A tryptophan on a helix near the N terminus marks this site on 4a-hydroxytetrahydrobiopterin dehydratase from Alicyclobacillus, where a row of glutamates adjoins a hydrophobic patch. All structures and shifts in binding described here were computed, and none was measured.

Target: MDTPVIEEVLQEWLQEHRDWSRQDKRIRKRFRFKTFPESIQFVNQVAEIAEEHNHHPFIQIDFRVVTLELTSWHARGITVLDLQLADKYDALVED

Starting nanobody: DVQLQASGGGSVQAGGSLRLSCVASQNLDNIFMLGWYRQVPGSQRERVALIRDASTKYAGSVEGRFTISRDNAKNSIYLQMNNLKPEDSAVYYCRAWATGAYWGQGTQVTVSS

Numbering runs sequentially along each chain, without an antibody scheme. The tryptophan, W13, formed the target's patch with V9, V80 and L83. Among the target's glutamates, E8 and E12 paired with binder R95, and E16 with binder R47 and K57.

## Design 1: R95G

With R95G in CDR3, predicted binding was far weaker, and the starting nanobody remained the current lead. The arginine had formed salt bridges with target E8 and E12, whereas the variant could not be placed reliably. Glycine probably left these acids without a positive partner.

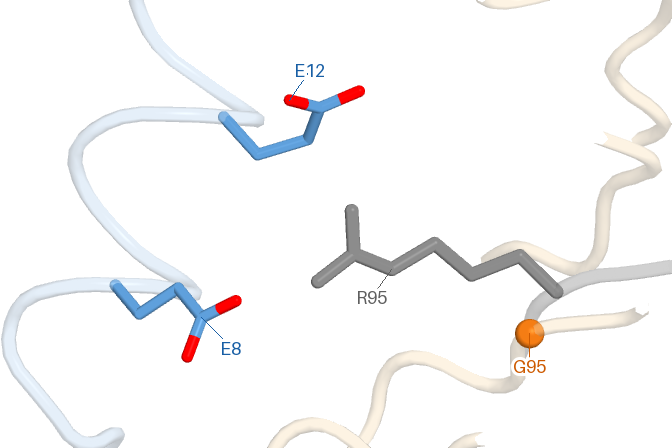
R95G beside target E8 and E12, with the old side chain gray, the new residue orange and target residues blue. These views use one predicted model apiece and draw its polar contacts as dashes; the text follows the consensus of the predictions, so the two can differ.

## Design 2: F32V

F32V in CDR1 was computed to be favorable and was carried forward. Phenylalanine had rested against target V9, W13, V80, L83 and Q84. Valine kept only V80 and L83, while binder M33 settled onto W13. The smaller side chain may have let the loop fit the patch better.

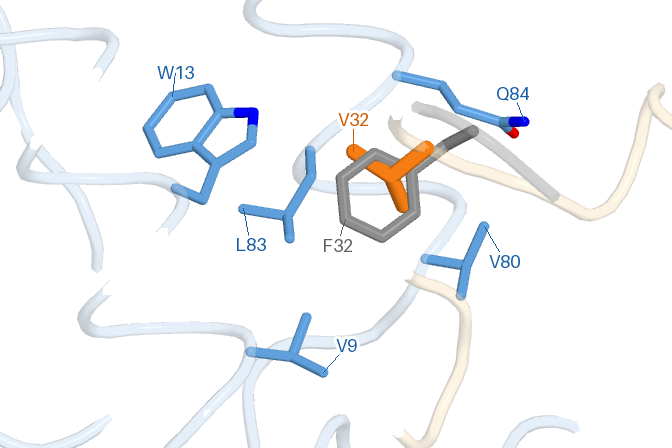
F32V with target V9, W13, V80, L83 and Q84.

## Design 3: A101S

A101S in CDR3 left predicted binding essentially unchanged and was not kept. Serine, like alanine, only grazed target I6, E8 and V9, so its hydroxyl apparently found little use. Binder V32 gained contact with target W13, to no clear benefit.

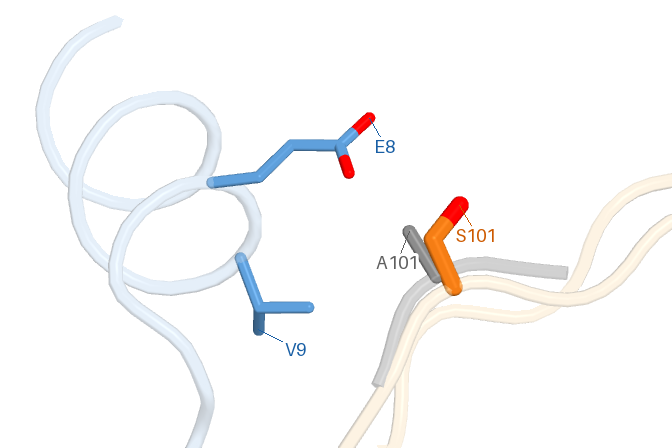
A101S near target E8 and V9.

## Design 4: N30T

N30T in CDR1 was expected neither to help nor to hurt, so the current lead stood. Both small polar residues merely brushed target V80 and Q84, which suggests that little depended on either.

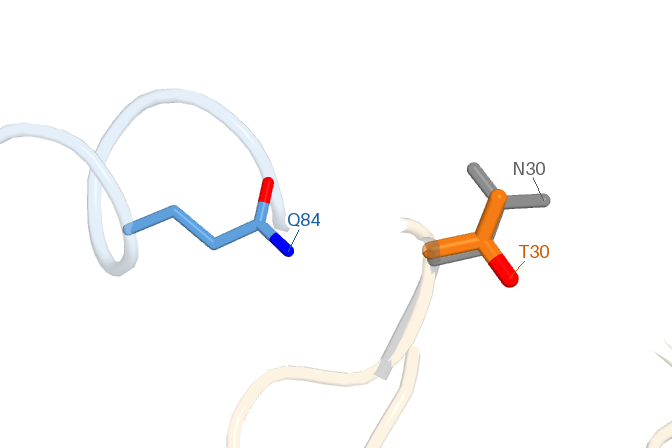
N30T beside target Q84.

## Design 5: I31F

The design carrying I31F in CDR1 was predicted to bind more tightly and became the current lead. Isoleucine had scarcely reached target Q84, but phenylalanine made a backbone hydrogen bond to it. The ring may therefore have acted by positioning the loop. Elsewhere, binder R52 traded its packing against target H17 and its bond to the E16 backbone for contact with D87, and binder M33 left E16.

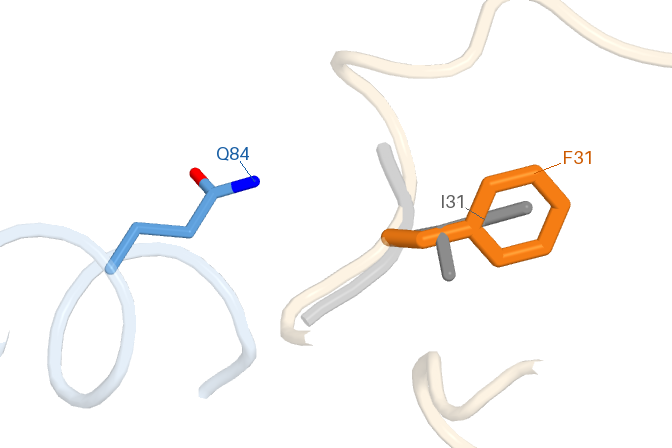
I31F next to target Q84.

## Design 6: F31L, M33I, D53S, T99A

Together, F31L, M33I, D53S and T99A were expected to reduce affinity sharply and were dropped. L31 kept the backbone bond to target Q84, and I33 still lay against target W13. However, S53 lost the salt bridge to target K88, and A99 lost contact with target T3 while retaining the backbone bond to I6. Either loss could have contributed, but neither was isolated.

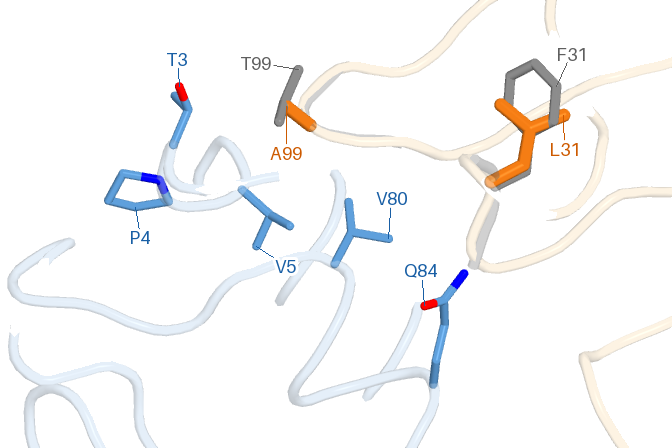
T99A and F31L with target T3, P4, V5, V80 and Q84.

## Design 7: D29L, F31Q, L50N, T99V

Combining D29L, F31Q, L50N and T99V was computed to be highly unfavorable, and the current lead stayed. Binder D29 and F31 had made backbone bonds to target Q84, L50 had leaned on target E16, and T99 had held target T3 and I6. No trustworthy pose emerged to show which disturbance mattered.

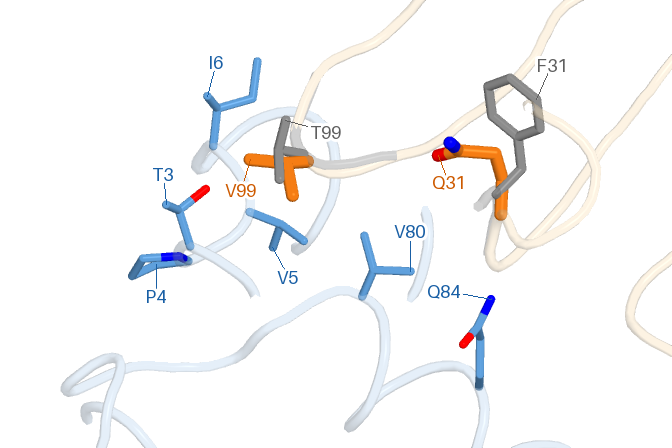
T99V and F31Q, laid onto the earlier design's pose, near target T3, I6, V80 and Q84.

## Design 8: N30D, L34F, D53G, T56I

Predicted binding was stronger with N30D, L34F, D53G and T56I, and all four entered the current lead. D30 stayed peripheral, skimming target M1 as well as V80 and Q84, and binder positions 34 and 56 had no lasting contact before or after. G53 gave up the salt bridge to target K88, which was thus dispensable in this setting. Binder M33 and R52 returned to target E16, with R52 releasing D87 and its hydrogen bond to H17. The contacts do not identify which change was responsible.

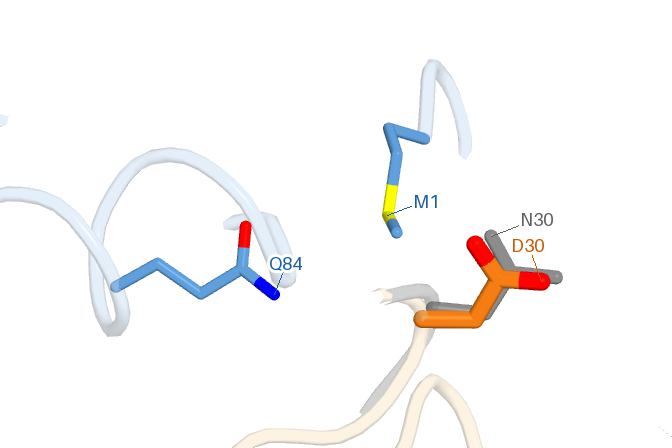
N30D with target M1 and Q84.

## Design 9: F31L, M33N, L50F, G100S

F31L, M33N, L50F and G100S were expected to hurt greatly as a set and were discarded. The pose shifted, giving CDR3 new contacts with target I6 and E8, although S100 stayed marginal. L31 lost the bond to target Q84, and polar N33 replaced methionine's packing against target W13 and E16 with a hydrogen bond to E12. Binder F50 and R47 came away from E16, and binder V32 from W13 and L83. Uncovering both the patch and E16 plausibly outweighed the gains.

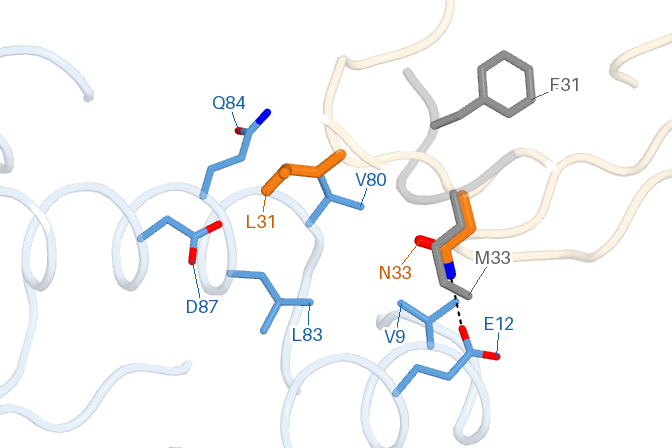
M33N and F31L near target V9, E12, L83 and Q84, with the old binder laid onto the new pose.

## Design 10: A101V

A101V was computed to be roughly neutral and was not adopted. Valine rested against target E8, which alanine had hardly reached, but nonpolar contact with a charged side chain may be worth little at this edge.

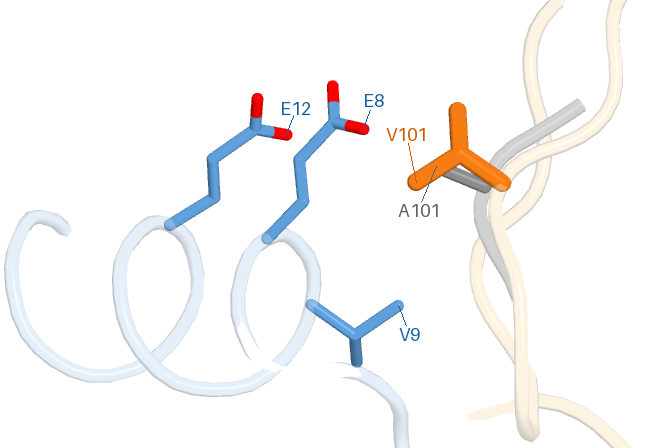
A101V with target E8, V9 and E12.

## Design 11: F31T, G53D, R95Y, T99Y

The design with F31T, G53D, R95Y and T99Y was predicted to bind far more weakly and was set aside. Its pose was too uncertain to show what became of the bonds from F31 to target Q84 and from T99 to target I6. Uncharged tyrosine cannot replace R95's salt bridges to target E8 and E12, an explanation consistent with R95G, though the other changes may have contributed.

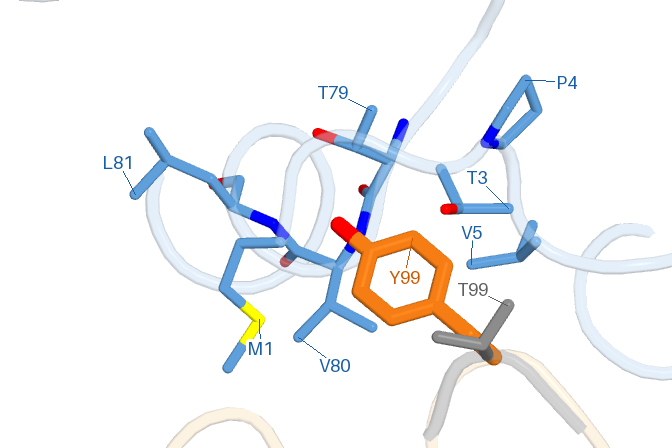
T99Y, laid onto the earlier design's pose, among target T3, P4, V5 and V80.

## Design 12: D30Y, K57H, W97M, T99M

With D30Y, K57H, W97M and T99M, predicted binding was much weaker, so none was retained. H57 lost lysine's salt bridge to target E16, and M97 touched target V9 and E12 without tryptophan's hydrogen bond. Y30 stayed peripheral, and M99 preserved threonine's contacts. Binder M33 and Y37 gained contacts with E12, while binder V32 left target W13. The lost polar pairings are plausible, unproven causes.

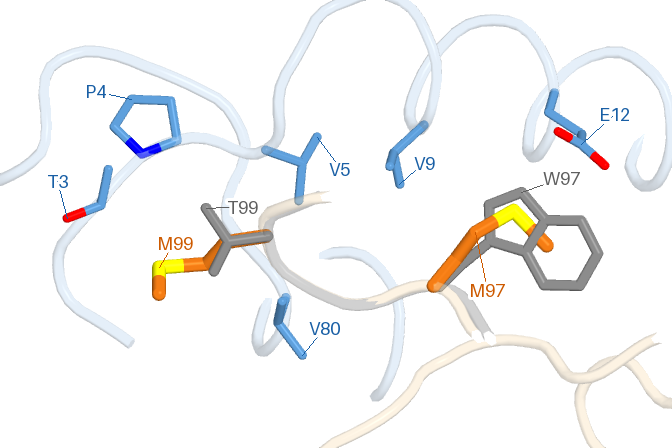
T99M and W97M with target T3, V5, V9 and E12.

## Design 13: D29Y, G53A, A98S, T99D

The set D29Y, G53A, A98S and T99D was expected to reduce affinity and was not kept. Y29 preserved the backbone bond to target Q84, A53 gained contact with target D87, and S98 remained marginal. D99 still bonded to target I6 but no longer lay against T3. A charge may fit poorly in this largely nonpolar corner, although it was never tried alone.

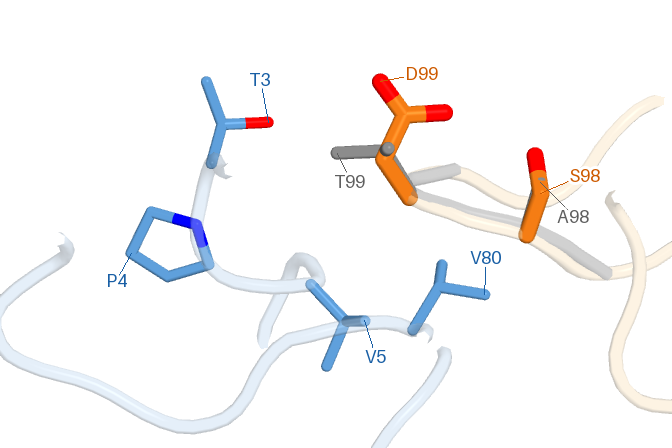
T99D and A98S near target T3, P4, V5 and V80.

## Design 14: T99P

On its own, T99P was computed to be strongly unfavorable, leaving the current lead in place. Proline lay against target V5 and V80 instead of T3, and binder V32 lost target W13. A backbone bond to target I6 survived, so that bond alone was insufficient. The rigid ring may have altered how CDR3 sat.

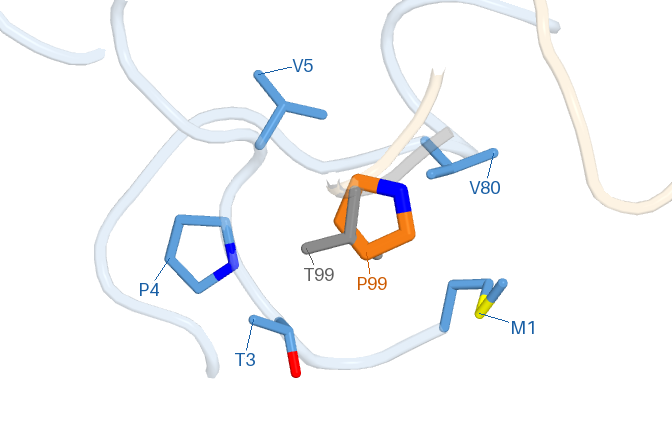
T99P with target M1, T3, P4, V5 and V80.

## Design 15: V32Y

V32Y was expected to hurt substantially and was dropped. Tyrosine kept valine's contacts with target W13 and L83 but lost V80. Binder M33 left target W13 and E16, and binder R52 exchanged its bond to the E16 backbone for a salt bridge with target D87. The ring probably crowded its neighbor, as the original phenylalanine may have done.

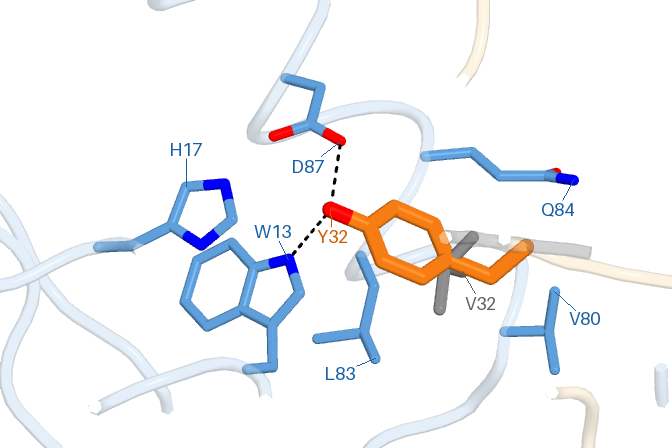
V32Y among target W13, V80, L83 and D87.

## Design 16: V32W

With V32W, the nanobody was predicted to bind much more weakly, and the current lead held. Tryptophan added target V9 to valine's contacts, and binder R52 paired with target D87. Yet binder M33 again lost target W13 and E16, and binder L50 lost E16. Extra bulk seemed to cost more nearby than it gained locally.

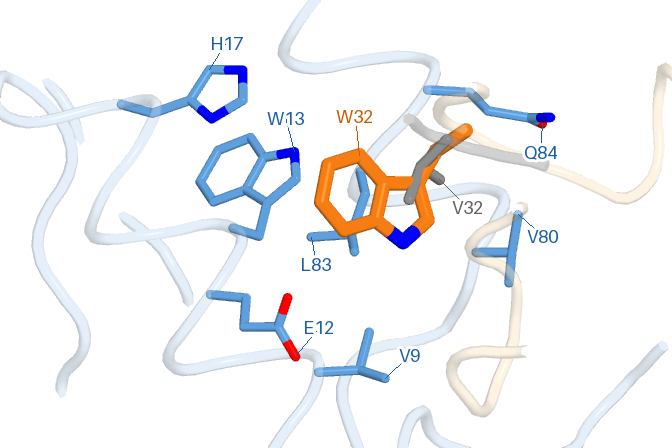
V32W among target V9, W13, V80 and L83.

## What this target wants

Design 8 was the best overall, with far stronger predicted binding than the start and a confidently modelled interface. It carried N30D, I31F, F32V, L34F, D53G and T56I.

Final nanobody: DVQLQASGGGSVQAGGSLRLSCVASQNLDDFVMFGWYRQVPGSQRERVALIRGASIKYAGSVEGRFTISRDNAKNSIYLQMNNLKPEDSAVYYCRAWATGAYWGQGTQVTVSS

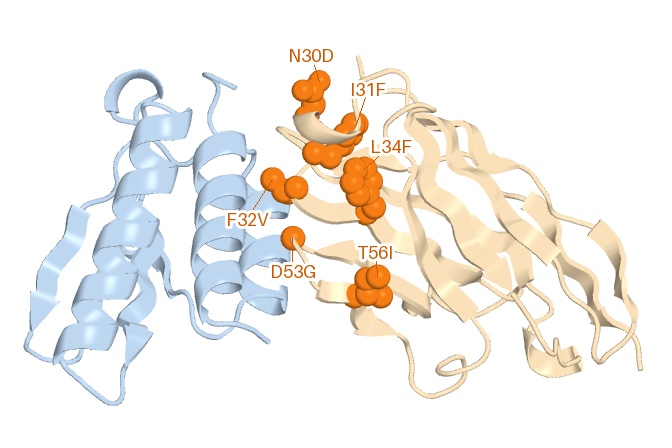
The final complex, with the target pale blue, the binder pale orange and side chains that differ from the start as orange spheres.

At the hydrophobic patch, the predictions favored a compact nonpolar residue at binder position 32, with flexible M33 beside it on target W13. They preferred phenylalanine to isoleucine at position 31, where the CDR1 backbone bonded to target Q84.

Along the acidic helix, they favored positive charges and hydrogen bond donors. The clearest case was binder R95 against target E8 and E12. Binder R47, L50, R52 and K57 surrounded target E16, and binder W97 joined target V9 and E12, though none of these was changed alone. At position 99, threonine combined contact with target T3 and a backbone bond to I6. Every design replacing it fared worse, but only proline was tried by itself.

Modest changes at binder positions 30 and 101 made little difference. The predictions argued against aromatic bulk at 32, proline at 99 and loss of the arginine at 95.